Fitting a nanobody to a DUF1934 protein

The site on this DUF1934 domain-containing protein from Weissella posed a mixed chemical problem. Its strands and loops placed leucines and aromatic rings beside glutamines and charged groups, so a binder had to cover oily surface without leaving polar atoms buried and unpaired.

Target sequence: MESRLIKVQLKTTIQQADDIETFTFNETGTLIQKNGHLYLRFNESVPVETPVLIKLEPKNNIMHLNRQGQSQLKLVLNPKHFTKVHYQTPLGLLPLEVKTNNLEFSLASDVSTGEIKTRYQLYQNQQLVGNYTFHLIYQTR

Starting nanobody sequence: QVQLQESGGGLVQAGGSLRLSCAASGNTYGIIIMGWYRQAPGKEREFVAAISRDDRTAYADSVKGRFTISRDNAKNTVYLQMNSLKPEDTAVYYCASNLEIYWGQGTQVTVSS

All structures and binding outcomes here were computed, and none was measured. Residues are numbered sequentially along each chain, not by an antibody convention.

In the starting design, the binder's CDR3 loop lay against target Phe23, Gln70, Leu73 and Tyr87. CDR1 stretched from target Asp19 to Leu91, while CDR2 and the framework met target Pro90. Each variant was made from, and compared with, the best design so far, called the baseline.

The first variant, L99Y with E100T in CDR3, was predicted to impair binding. Binder Leu99 had rested on target Leu73 and Tyr87, and binder Glu100 had hydrogen-bonded to the backbone of target Gln70 and Ser71. The variant could not be placed reliably, leaving the cause unresolved.

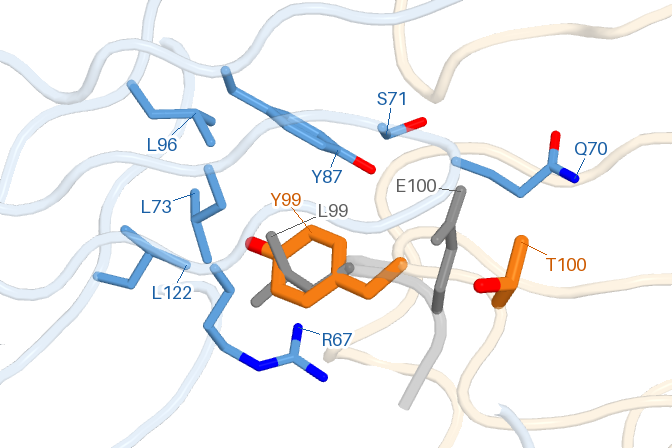
L99Y and E100T near target Gln70, Leu73 and Tyr87, with old side chains gray, new ones orange and target residues blue. The close-ups each come from a single predicted structure, whose polar contacts are dashed; the description keeps to bonds found in a majority of the models.

N27S and G30H in CDR1 left predicted binding about the same. Binder Asn27 had formed hydrogen bonds with target Gln16 and Asp19, whereas binder Gly30 only grazed the surface. The new geometry was too uncertain to interpret, and neither edit was kept.

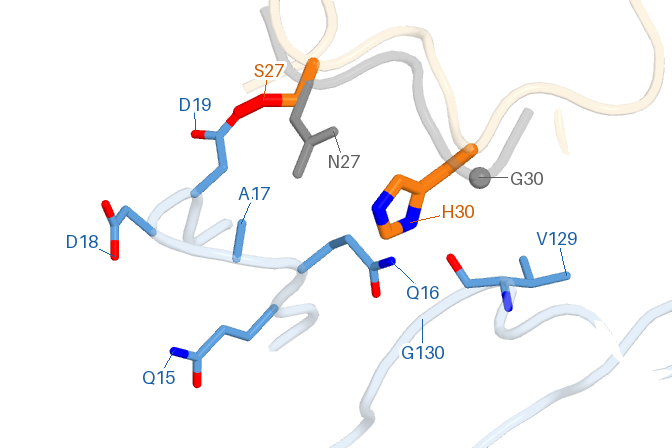
N27S and G30H beside target Gln16, Asp19 and Val129.

Combining A50Y in CDR2 with L99F was computed to be neutral. Binder Tyr50 lay on target Pro90 and Leu91, and binder Phe99 added target Leu96 and Leu122 to leucine's contacts. The extra hydrophobic contact brought no net gain, although opposing effects could have cancelled. The baseline stood.

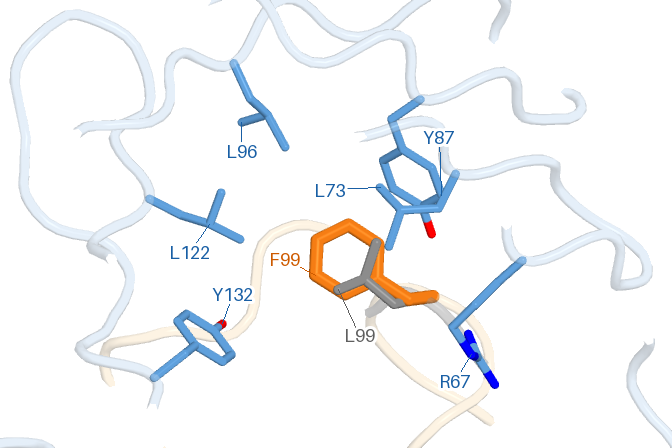
L99F among target Leu73, Tyr87, Leu96 and Leu122.

I33L in CDR1 with L99M was predicted to improve binding greatly. Binder Leu33 touched target Thr89 and Leu91, as isoleucine had. Binder Met99 preserved the hydrogen bonds from its backbone to target Arg67 and Tyr87, and its side chain reached beyond Leu73 and Tyr87 to target Leu122. Methionine is longer than leucine and unbranched, which may have let it thread into this hydrophobic cluster. This variant alone could not divide the credit, and both edits entered the baseline.

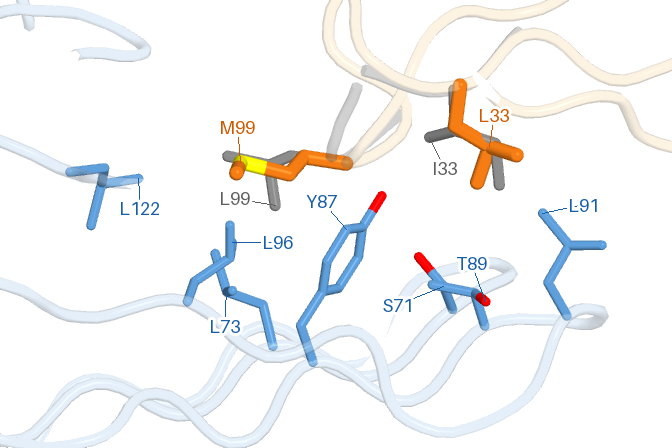
L99M and I33L with target Tyr87, Thr89, Leu91 and Leu122.

With S52V in CDR2 and I101P in CDR3, the modelled interaction got much weaker. Binder Val52 gained contact with target Leu91, but binder Pro101 gave up isoleucine's hold on target Ile14 and Phe23. Nearby, binder Met99 lost target Arg67, Leu73 and Leu122. Proline restricts the backbone and may have distorted the loop, though it was not tested alone.

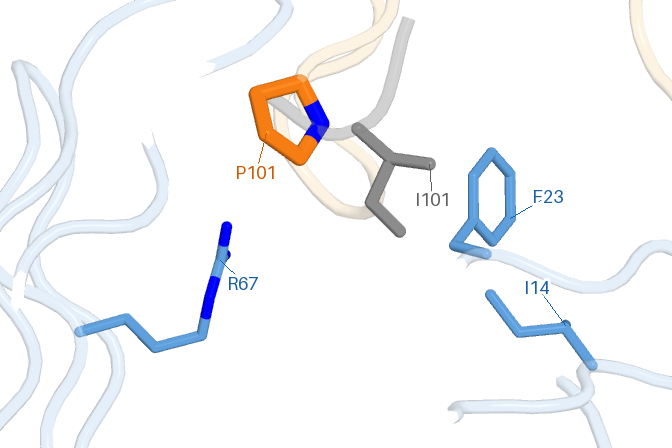
I101P near target Ile14, Phe23 and Arg67.

I101T on its own was computed to be favorable and was carried forward. The smaller threonine stayed on target Phe23 while releasing Ile14. Binder Glu100 gained a hydrogen bond to the backbone of target Gln70, and binder Tyr102 lost one to target Glu21. Threonine retains isoleucine's branching with less bulk, so it perhaps let CDR3 settle more comfortably.

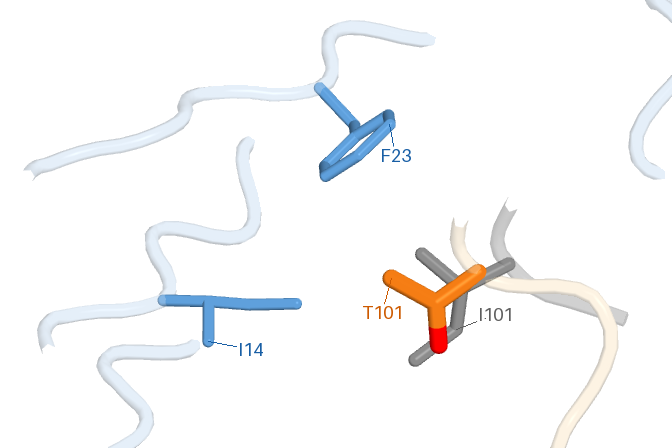
I101T beside target Ile14 and Phe23.

Y102R, at the next CDR3 position, was expected to hurt binding. The tyrosine had lain against target Glu21 and Phe23; the arginine instead made a salt bridge to Glu21 and a hydrogen bond to target Gln16. Charged groups pay a price for shedding water, and the new pairing may not have made up for the lost ring packing.

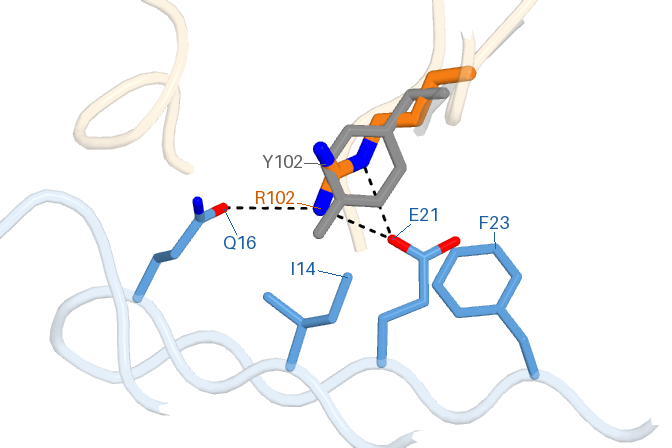
Y102R with target Gln16, Glu21 and Phe23.

The CDR2 edit R53Q made no appreciable difference to predicted binding and was not retained. Binder Arg53 had only brushed target Gln127, and glutamine found no lasting partner, consistent with a peripheral position.

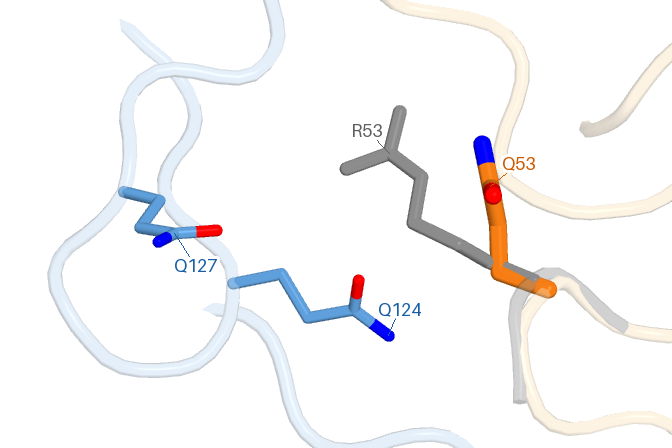
R53Q near target Gln124 and Gln127.

Together, M99L and E100D were predicted to diminish binding sharply. Binder Leu99 lacked methionine's contact with target Leu122 and its backbone hydrogen bond to target Arg67. The shorter binder Asp100 still bonded to the backbone of target Gln70 and Ser71 but lost the bond to the serine's side chain. Reduced reach at either position could have contributed.

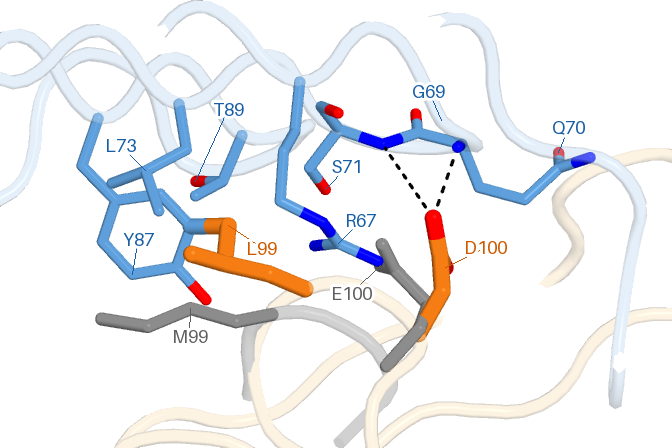
M99L and E100D among target Arg67, Gln70, Ser71 and Tyr87.

G30K with E100Q was computed to be strongly unfavorable. Lysine put a long, charged chain where the binder's glycine had skimmed target Gln16 and Val129, while glutamine removed the charge facing target Gln70 and Ser71. No dependable arrangement emerged, so neither edit could be singled out.

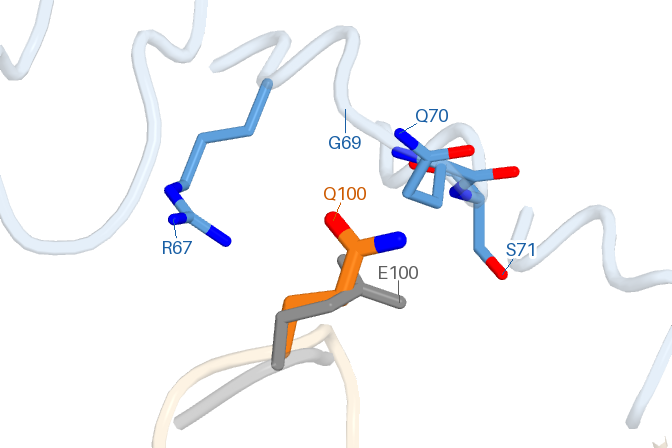
E100Q beside target Arg67, Gln70 and Ser71.

When M99L was made alone, the modelled interaction became far weaker. Leucine retained the backbone hydrogen bonds and the packing against target Leu73 and Tyr87, but fell short of target Leu122. New contacts from binder Ile32 to target Tyr87 and Leu96 did not compensate. Because binder Leu33 stayed in place, this reversal isolated the value of methionine. Reach may not have been the whole explanation, since phenylalanine had also touched Leu122; flexibility plausibly mattered too.

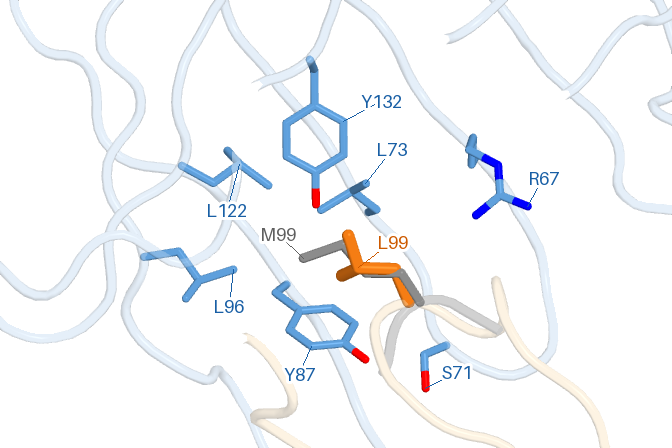
M99L among target Leu73, Tyr87 and Leu122.

M34I in CDR1 and R56L in CDR2 were predicted to boost binding, and both joined the baseline. Binder position 34 had no persistent target contact before or after, and binder Leu56 only grazed target Leu91, where arginine had brushed Leu91 and Leu94. Elsewhere, binder Ala50 settled against Leu91, and binder Asn27 lost its bond to the backbone of target Gln16. These small shifts did not clearly explain the gain.

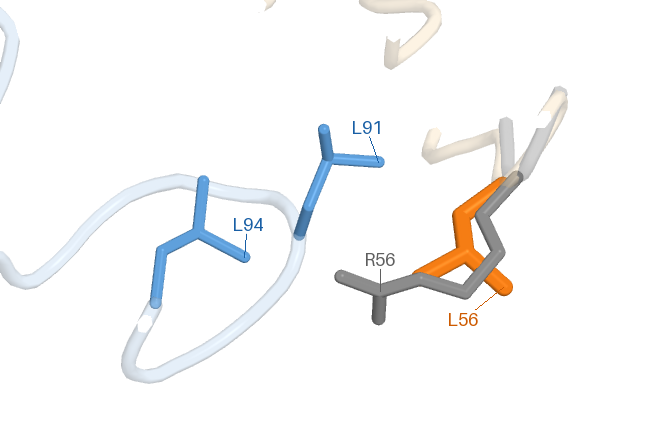
R56L near target Leu91 and Leu94.

A58L in CDR2 was expected to hurt binding badly. Leucine met the same target residues as alanine, Pro90 and Leu91, while the binder's framework Arg45 lost contact with target Val48. Alanine may already have filled the available space, so that extra bulk shifted the nanobody.

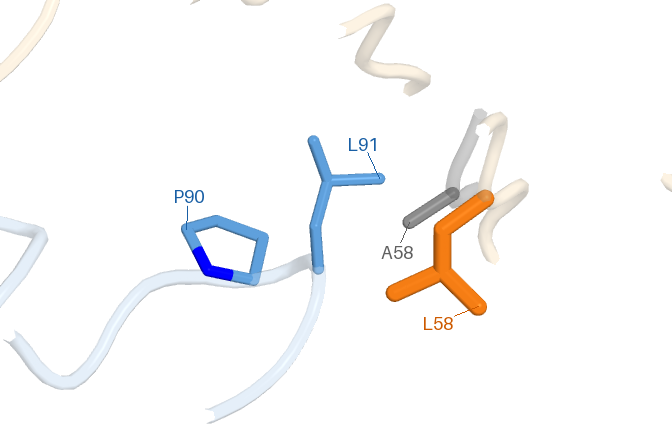
A58L beside target Pro90 and Leu91.

Pairing Y29S in CDR1 with Y102R was predicted to impair binding. Binder Tyr29 had covered target Gln16 and Ala17 and hydrogen-bonded to the latter's backbone, all of which serine gave up. Binder Arg102 again paired with target Glu21 at the expense of packing on target Phe23. Since Y102R had been unfavorable alone, the separate cost of Y29S remained unknown.

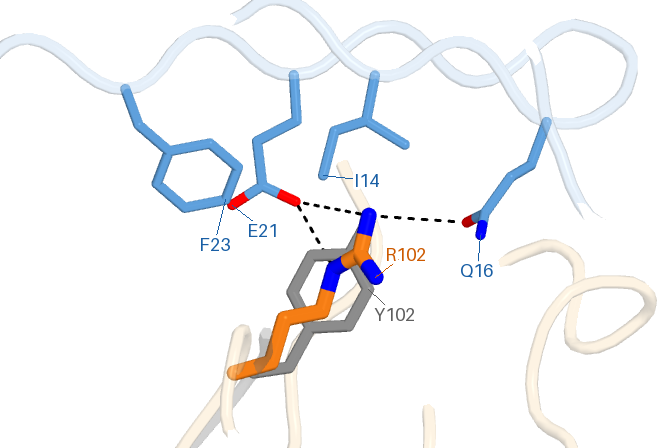
Y102R near target Gln16, Glu21 and Phe23.

The single edit A50F was computed to be highly unfavorable. Alanine had sat against target Leu91, yet the larger ring hardly touched it, and binder Glu100 lost its bond to the backbone of target Gln70. The ring probably fitted poorly in this baseline. The earlier tyrosine had packed here, but in a different sequence and alongside another edit.

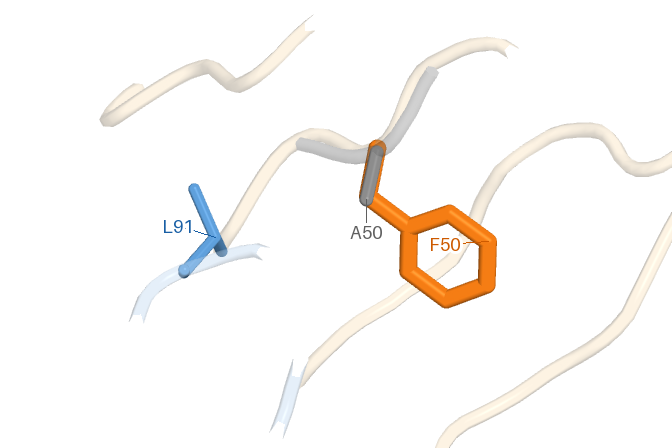
A50F beside target Leu91.

The modelled interaction also weakened with A50I and T57V in CDR2. Binder Ile50 contacted target Pro90 and Leu91, while binder Leu33 moved from Leu91 to target Leu94. Binder position 57 stayed marginal. Isoleucine may have displaced a neighbor from Leu91, although the edits were not separated.

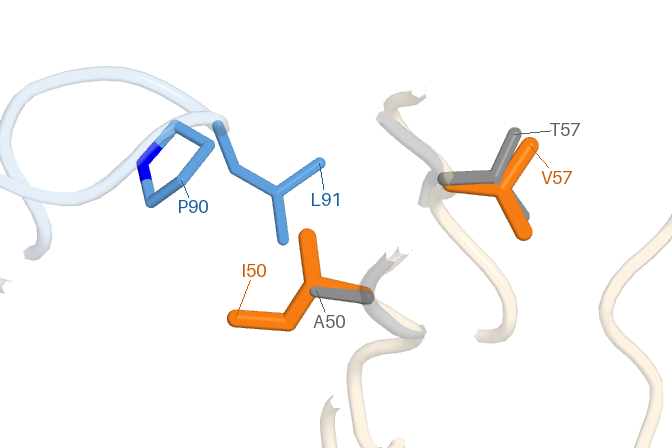
A50I and T57V near target Pro90 and Leu91.

Y29F with M99L was predicted to diminish binding greatly. Without the hydroxyl, binder Phe29 made no hydrogen bond to target Ala17 and only skimmed the surface. Binder Leu99 once more missed target Leu122. That reversal had carried a large penalty by itself, so the hydroxyl's worth could not be judged.

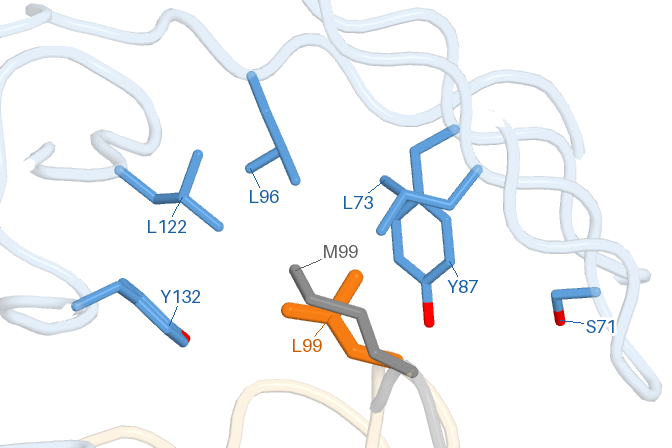
M99L with target Leu73, Tyr87 and Leu122.

The best design overall carried I33L, M34I, R56L, L99M and I101T. It was predicted to bind far better than the starting nanobody, with moderate confidence in the modelled interface.

Final sequence: QVQLQESGGGLVQAGGSLRLSCAASGNTYGIILIGWYRQAPGKEREFVAAISRDDLTAYADSVKGRFTISRDNAKNTVYLQMNSLKPEDTAVYYCASNMETYWGQGTQVTVSS

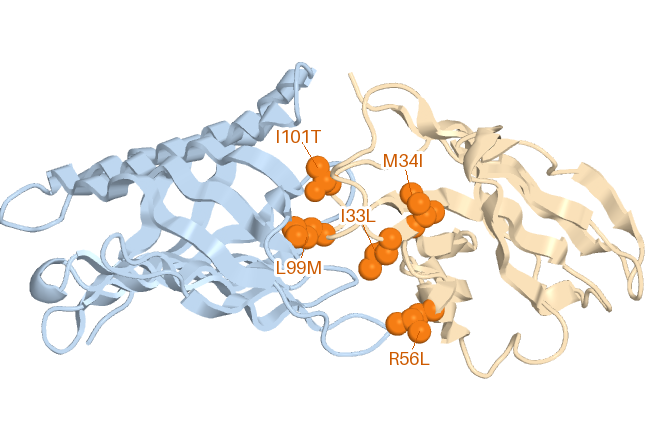
The whole final complex, with the target pale blue, the binder pale orange and side chains that differ from the start as orange spheres.

For this target, the predictions favored a binder anchored by CDR3. The clearest preference was for methionine at binder position 99, a long, flexible hydrophobic chain reaching target Leu73, Tyr87 and Leu122. Around it, they favored a compact threonine at 101 against target Phe23 and a tyrosine at 102 across target Glu21 and Phe23. Binder Glu100, hydrogen-bonded to target Gln70 and Ser71, and binder Tyr29, on target Gln16 and Ala17, appeared worth keeping, though both were changed only in pairs of edits.

At target Pro90 and Leu91, the favored design used small alanines at binder positions 50 and 58, supported by binder Leu33 and framework Phe47. The predictions argued against adding bulk at those alanines, returning to leucine at 99, trading the ring at 102 for a salt bridge and, less certainly, placing proline at 101.